# Shaping an antibody interface against a Deinococcus acetyltransferase

The target was a GCN5-related N-acetyltransferase from Deinococcus, possibly a single domain of it. The site spanned two strands, their connecting loop and neighbouring helices. All structures and binding outcomes here were computed, not measured.

Target sequence: MSRLPAPPSAAVSGALHRLAPDATLPGRLGQLGPDVACWVAVAGGRVIGCLLAERDGGGAWARTLVLDAGWRGKGIEGAFAQAADEALGP

Starting antibody Fv: VH: EVQLVQSGAEVKKPGASVKVSCKASGYTFTDRAIHWVRQAPGQGLEWIGGINPRNGNTVYRRKFQGRVTMTADTSTSTVYMELSSLRSEDTAVYYCARVFTRFSLDVWGQGTLVTVSS VL: DVQVTQSPSSLSASVGDRVTITCRSSQSNPEVDELVKVSWYLHKPGKAPQLLIYETSKRFSGVPDRFSGSGSGTDFTLTISSLQPEDFATYYCMQHAFGVLTFGQGTKVEIK

Structure prediction before any mutation:
Amino acid sequence: MSRLPAPPSAAVSGALHRLAPDATLPGRLGQLGPDVACWVAVAGGRVIGCLLAERDGGGAWARTLVLDAGWRGKGIEGAFAQAADEALGP
Amino acid sequence: EVQLVQSGAEVKKPGASVKVSCKASGYTFTDRAIHWVRQAPGQGLEWIGGINPRNGNTVYRRKFQGRVTMTADTSTSTVYMELSSLRSEDTAVYYCARVFTRFSLDVWGQGTLVTVSS
Amino acid sequence: DVQVTQSPSSLSASVGDRVTITCRSSQSNPEVDELVKVSWYLHKPGKAPQLLIYETSKRFSGVPDRFSGSGSGTDFTLTISSLQPEDFATYYCMQHAFGVLTFGQGTKVEIK
């Protein structure tokens, strides 16, 4: 998986919206920076999940994860958590 | 002694806009996000959106996208919520609230009644 | 949209009773639920809401220890171990997910 360095393409943003249709992801992905971070997982050229981390200007990070149902329980959840912990702290 | 003090009650006609202020004191204004929550008569609490005053970033609930604008003025430690194209169902008490941690809301303003009547 | 449903919608109780309110999310992603946290609020007419519990189980400063929270995944509980006269109010849970804050519909606790 990889951390998004900048707002992603419309195609990637659309794929993430389809994974989490109830979220406000497109707007948050336009705000990546000190208070908003996102990691994505890709398998077979397809976006299968993301972790969104958000905070209020230096406070504690809140994390939300979505993962394609067929990919759950295969260690990807832990890989997301580890990547976020290494970058942001626990 | 942390406080959020809101502007007074408003009466508006359908189609108008309203701008509610929320002045913060007792803490470093740019350290905490401010969220807006409303309660219509006989209804529960409804989140509208939030603003990070450090950088001006906003997030809005989808149903309010295009009708709501939140801004922050760091020189006065004040956030504003403007809701446009008002309808009667926008009649509610509007609260601003400060994020404590992980989006919990510890300090709330006193509420501002906005009445939209035709 | 994620829906958050509280149960019951209302209840009648006497001072001294143990009260339990549940909060259930319609979120369908069960395997990563350790990241999901809720907060609980007390709301009386004419007053602003008050934070009781944050991060599912942590009492906010000044909140009496008769209030406790628990749960994980999609199911969360607020318990009042011995109801006091000042506890008659409406209670809300709130969940944050993907930049959205969602309140439950509320549970009104009335004096019997």
């Amino acid at each position: 998986m990889s951390r998004l360095p900048a707002p992603p393409s419309a195609a990637v943003s659309g794929a993430l919206h389809r994974l989490a249709p109830d979220a406000t992801l497109p707007g948050r992905l336009g705000q990546l920076g000190p208070d908003v971070a996102c990691w994505v997982a890709v398998a077979g050229g397809r976006v299968i999940g993301c972790l969104l981390a958000e905070r209020d200007g230096g406070g504690a990070w809140a994390r939300t994860l979505v993962l394609d149902a067929g990919w759950r329980g295969k260690g990807i959840e832990g890989a997301f958590a580890q990547a976020a912990d290494e970058a942001l702290g626990p | 002694e942390v406080q959020l003090v809101q502007s007074g009650a408003e009466v508006k006609k359908p189609g108008a806009s309203v701008k509610v202020s929320c002045k913060a004191s007792g803490y470093t204004f740019t350290d905490r996000a401010i969220h807006w929550v409303r309660q219509a008569p006989g209804q529960g609490l409804e989140w509208i959106g939030g603003i990070n005053p450090r950088n001006g970033n906003t997030v809005y609930r989808r149903k309010f996208q295009g009708r709501v604008t939140m801004t922050a003025d760091t020189s006065t430690s004040t956030v504003y919520m403007e809701l446009s194209s008002l309808r009667s169902e926008d009649t509610a008490v509007y609260y601003c609230a400060r994020v404590f941690t992980r989006f919990s809301l510890d300090v709330w303003g006193q509420g501002t009644l906005v009445t939209v009547s035709s | 949209d994620v829906q958050v449903t509280q149960s019951p919608s209302s209840l009648s109780a006497s001072v001294g009773d143990r009260v339990t309110i549940t909060c259930r999310s319609s979120q369908s992603n069960p395997e990563v639920d350790e990241l999901v946290k809720v907060s609980w609020y007390l709301h009386k007419p004419g007053k602003a809401p008050q934070l009781l519990i944050y991060e599912t189980s942590k009492r906010f400063s000044g909140v009496p220890d008769r209030f406790s929270g628990s749960g994980s995944g999609t199911d969360f509980t607020l318990t009042i171990s011995s109801l006091q006269p000042e506890d008659f109010a409406t209670y809300y849970c709130m969940q944050h997910a993907f930049g959205v804050l969602t309140f439950g519909q509320g549970t009104k606790v009335e004096i019997k």

HC and LC mark the antibody's heavy- and light-chain residues, and unprefixed residues are the target's. Numbering is sequential along each chain.

## Round 1

HC R54F removed a salt bridge to Asp35, and HC V99K changed a contact with Asp56. LC F98N replaced a ring nestled against Leu25, Leu52 and Val66, and LC G99Y a glycine whose backbone bonded to Glu54. The variant ranked far lower than the start and had no reliable pose. Lost nonpolar packing or crowding could have been responsible.

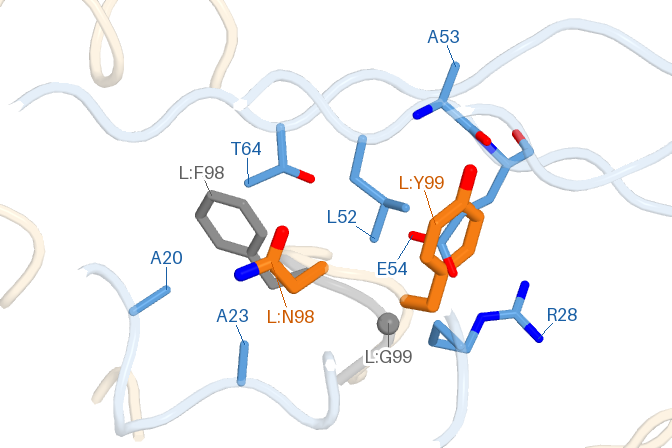
LC F98N and G99Y overlaid on the earlier pose near Leu52, Glu54 and Thr64, with old side chains gray, new ones orange and target residues blue. The close-ups each come from a single predicted structure, whose polar contacts are dashed; the text counts only contacts that most of the models share.

## Round 2

LC F98L changed the same ring, alongside HC R54Q, LC N29D and LC L35Y, at positions contacting Asp35, Arg72 and Arg63, respectively. Predicted binding was much worse. The model could not place this antibody confidently, leaving the cause unresolved.

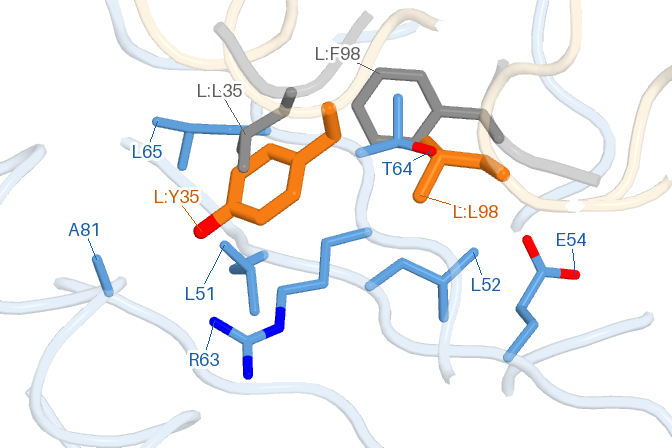
LC F98L and L35Y overlaid on the earlier pose near Leu52, Arg63 and Leu65.

## Round 3

HC D31S altered a residue grazing Asp56 and Gly57, while LC D33V and E34I replaced acids without steady contacts. The design ranked far higher and became the current lead.

The pose shifted. LC Val33 paired its backbone with Leu67 and packed against Leu67 and Arg72, LC Glu31 gained a backbone bond to Ala69, and LC Ile34 brushed the strand around Leu65. HC Ser31 stayed peripheral, and heavy-chain hydrogen bonds to Gln31 and Asp35 disappeared. Nonpolar, β-branched residues plausibly helped the light-chain loop lie along the strand, though no substitution was tested alone.

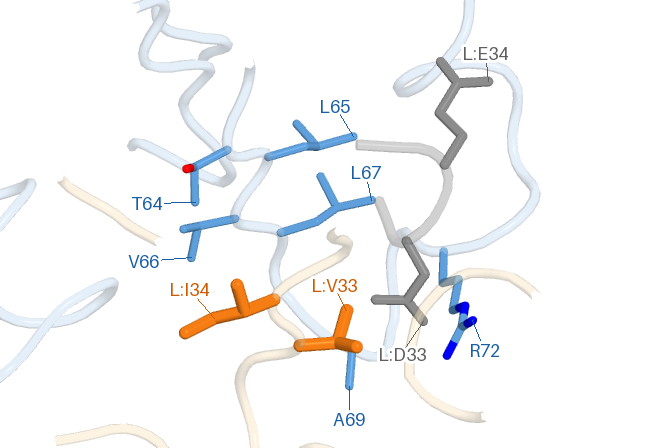
LC D33V and E34I near Leu65, Leu67 and Arg72, with the old binder overlaid on the new pose.

## Round 4

LC H96N replaced a hydrogen-bond partner of Glu54. With it came LC P30L, where proline grazed Ala69, LC A97V, where alanine grazed Thr24 and Thr64, and HC V59Y, now outside the contacts. By the model, binding was much less likely. No dependable pose emerged; disturbance of the loop carrying LC Phe98 was one possibility.

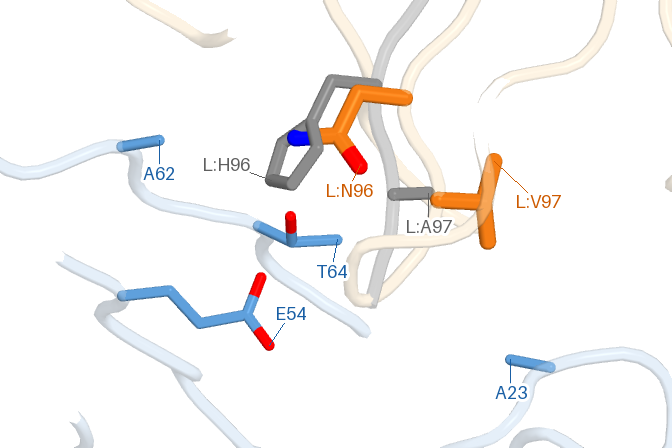
LC H96N and A97V beside Glu54, Ala62 and Thr64.

## Round 5

LC V33M lengthened the side chain against Leu67 and Arg72, while HC N55Y and V59Y changed unengaged positions. The variant ranked far lower. LC Met33 kept the backbone bond but packed against Ala69 instead of Leu67, and HC Tyr59 bonded to Arg28. Flexible methionine may have suited the strand less well, although the tyrosines could also have contributed.

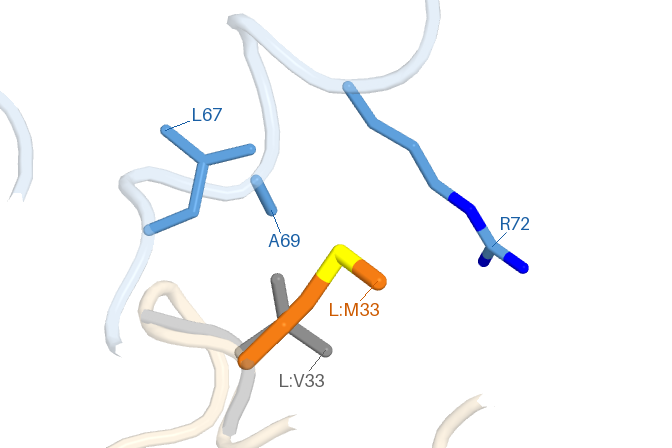
LC V33M beside Leu67, Ala69 and Arg72.

## Round 6

HC F103N removed a ring lying against Glu54 and Ala62, LC L35A shortened a residue packed and backbone-paired with Leu65, and HC N57R changed a free position. Together they were predicted to destabilize the complex greatly. No pose was trustworthy, perhaps because two packing groups went at once.

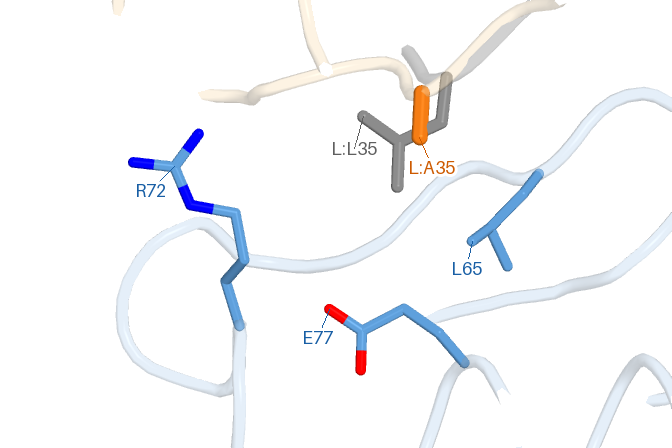
LC L35A near Leu65, Arg72 and Glu77.

## Round 7

HC S31D, A33S and R54K changed, respectively, a residue skimming Gly57 and Gly58, a backbone partner of Asp56, and a now unengaged arginine. The ranking was essentially unchanged, and the current lead stayed. HC Ser33 added a hydrogen bond to Asp56, which may merely have repaid the cost of displacing water.

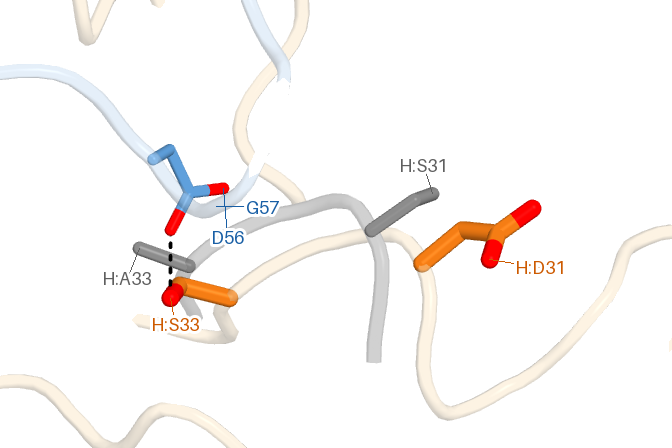
HC S31D and A33S beside Asp56 and Gly57.

## Round 8

HC S31D and R54K returned with HC A33G, at the Asp56 contact, and LC I34E, where isoleucine brushed Thr64 through Val66. This combination ranked far lower. The pose moved, and HC Lys54 formed a salt bridge with Asp35, but LC Glu31 lost its bond to Ala69. Comparison with round 7 implicated the flexible glycine, the restored light-chain acid, or both.

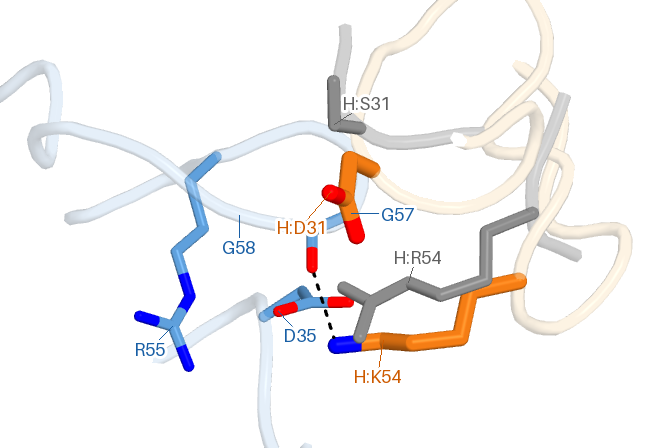
HC S31D and R54K near Asp35, Arg55 and Gly58.

## Round 9

LC F98R replaced the ring among Leu25, Leu52 and Val66, LC L35Y enlarged the partner of Leu65, and LC S28F changed a noncontacting serine. The model judged binding far less likely and offered no secure placement. A charge in that largely nonpolar pocket was probably costly.

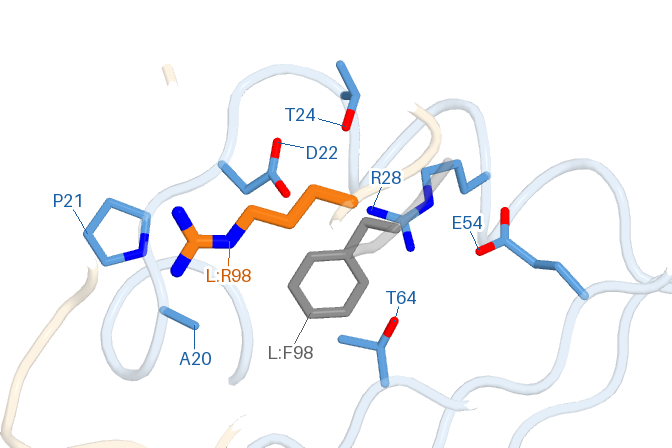
LC F98R near Thr24, Arg28, Glu54 and Thr64.

## Round 10

HC A33L enlarged the backbone partner of Asp56, HC F103S removed the ring against Glu54 and Ala62, and HC R54L changed the idle arginine. The variant was predicted to bind worse. HC Leu33 and HC Ser103 both contacted Asp56, but HC Arg102 lost its packing against Trp61 and Ala62. The ring may have supported its neighbour.

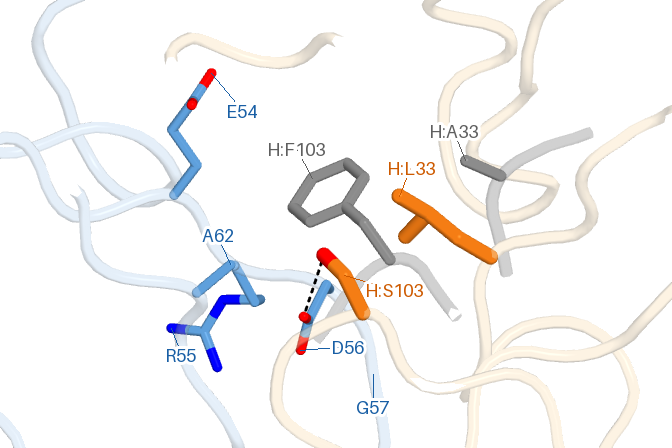
HC F103S and A33L around Glu54, Asp56 and Ala62.

## Round 11

LC E31V, L35Y and H96I replaced hydrogen-bond partners of Ala69, Leu65 and Glu54, respectively, and HC V59Q changed an unengaged valine. The design fell far down the ranking. All those bonds vanished, although LC Tyr35 still leaned on Leu65. A new bond from HC Gln59 to Arg28 apparently could not compensate.

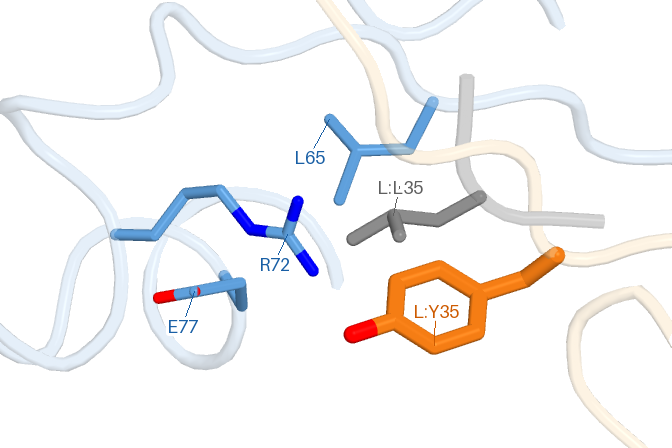
LC L35Y beside Leu65, Arg72 and Glu77.

## Round 12

HC F103Y added a hydroxyl to the ring against Glu54 and Ala62, LC I34L reshaped a residue grazing Thr64 through Val66, and HC T58I lay outside the contacts. Predicted binding was worse. The new residues kept much the same partners, so the contacts did not explain the decline.

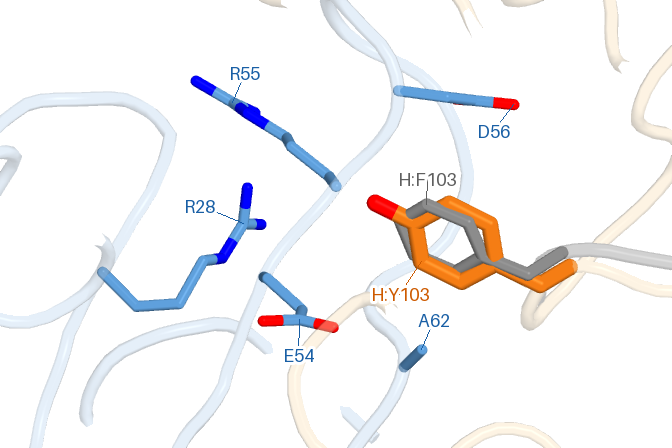
HC F103Y near Glu54, Asp56 and Ala62.

## Round 13

HC R102L replaced the arginine bonded to Trp61's backbone, and LC L35D the leucine against Leu65. HC F103Y again altered the ring beside Glu54 and Ala62, and HC R54G changed a free position. The set was predicted to destabilize the complex severely. LC Asp35 kept its backbone pairing and gained a salt bridge to Arg72, but its Leu65 packing disappeared, as did the Trp61 bond. These losses probably outweighed the charge pair.

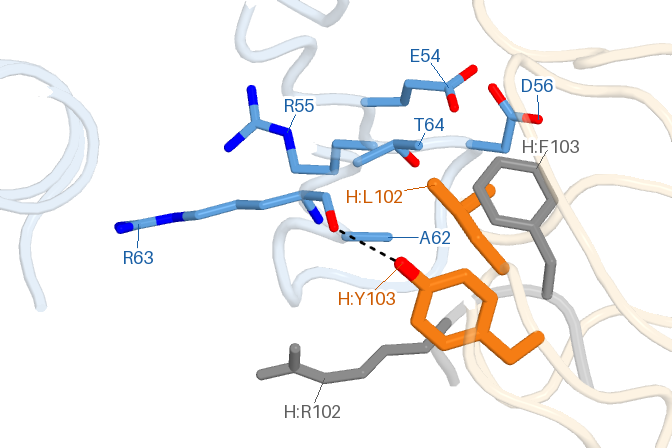
HC R102L and F103Y near Glu54, Ala62 and Arg63, with the old binder overlaid on the new pose.

## Round 14

LC F98Y modified the ring reaching Leu52. It came with HC N52H, where asparagine grazed Gly57, and HC N57Y and V59D at noncontacting positions. The variant ranked far lower. HC Asp59 formed a salt bridge with Arg28, but LC Tyr98 lacked the Leu52 contact and the backbone bond to Thor64, suggesting that the pocket accommodated a hydroxyl poorly.

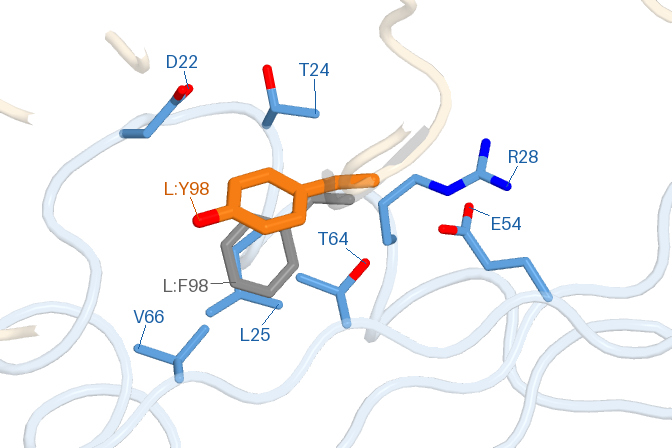
LC F98Y among Thr24, Leu25, Thr64 and Val66.

## Round 15

LC F98Y recurred at the pocket with LC V100N and HC R32Y, whose original residues skimmed Thr24 and Asp56, respectively, and HC N55K at an unengaged position. Binding was less likely, by the model. LC Asn100 bonded to Thr24 and HC Lys55 paired with Asp35, yet LC Tyr98 packed against neither Leu25 nor Leu52. Again, polar gains seemed not to replace pocket packing.

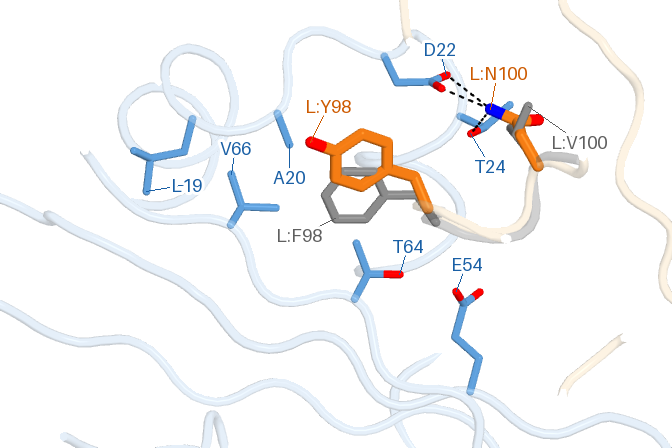
LC F98Y and V100N near Asp22, Thr24 and Val66.

## Round 16

HC A33F and V99H enlarged two residues contacting Asp56, while HC N55Y and N57Y replaced asparagines without steady partners. Predicted binding dropped sharply. With no convincing pose to inspect, crowding around Asp56 was only a guess.

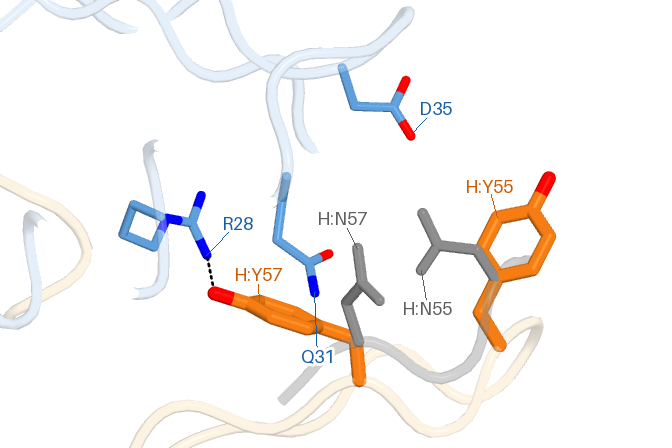
HC N57Y and N55Y near Arg28, Gln31 and Asp35.

## Round 17

LC E31D shortened the backbone partner of Ala69, while HC R54K, LC K37N and LC K58N changed residues without steady contacts. The design ranked higher and became the current lead.

LC Asp31 kept the Ala69 bond, and the other new residues stayed unengaged. LC Gln27 and LC Ile34 now packed against Pro21 and HC Arg102 against Ala60, while LC Phe98 lost its bond to Thor64. The benefit may have come indirectly, through loop shape or reduced positive charge, and could not be assigned to one substitution.

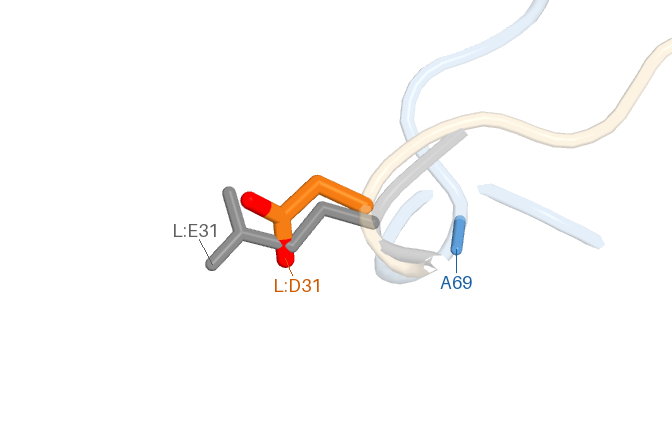
LC E31D beside Ala69.

## Round 18

LC I34T and L35G trimmed residues packed against Pro21 and Leu65. LC G99H replaced the glycine bonded to Glu54, and HC N52Y an asparagine grazing Asp56 and Gly57. The variant ranked far below the current lead and could not be placed reliably. Lost packing and crowding at the former glycine were both plausible causes.

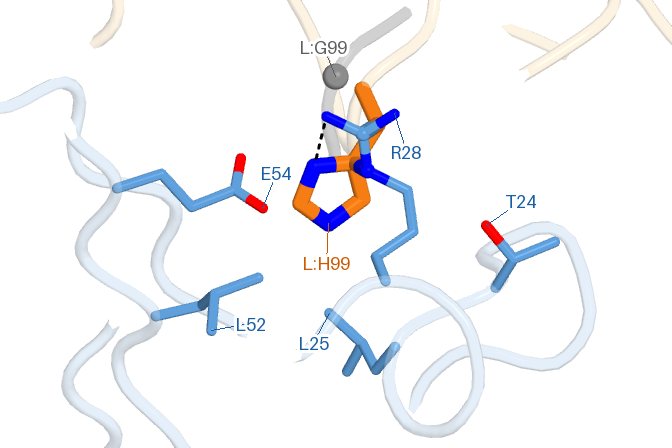
LC G99H near Leu25, Arg28 and Glu54.

## The best design and what the target favors

The round 17 design was best, ranking far above the start. It carried HC D31S and R54K with LC E31D, D33V, E34I, K37N and K58N.

Final sequence: VH: EVQLVQSGAEVKKPGASVKVSCKASGYTFTSRAIHWVRQAPGQGLEWIGGINPKNGNTVYRRKFQGRVTMTADTSTSTVYMELSSLRSEDTAVYYCARVFTRFSLDVWGQGTLVTVSS VL: DVQVTQSPSSLSASVGDRVTITCRSSQSNPDVVILVNVSWYLHKPGKAPQLLIYETSNRFSGVPDRFSGSGSGTDFTLTISSLQPEDFATYYCMQHAFGVLTFGQGTKVEIK

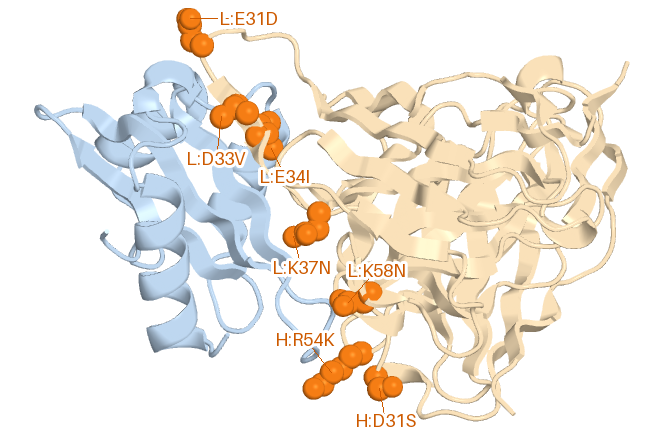
The final complex, with the target pale blue, the binder pale orange and side chains differing from the start as orange spheres.

The predictions favored a light-chain loop paired backbone to backbone with the target: LC Asp31 with Ala69, LC Val33 with Leu67 and LC Leu35 with Leu65. Aliphatic side chains suited LC positions 33 to 35. LC Phe98 filled the pocket formed by Leu25, Leu52 and Val66, while LC His96 and the small LC Gly99 met Glu54. Across the site, the model favored HC Arg102 against Trp61, HC Phe103 against Glu54 and Ala62, and alanine or serine at HC position 33 beside Asp56.

Because substitutions came in groups, these preferences remain inferences. The predictions argued against replacing LC Phe98 or LC Leu35, putting acids at LC positions 33 to 35, adding large side chains at LC Gly99 or HC Ala33, and trading central packing for peripheral salt bridges.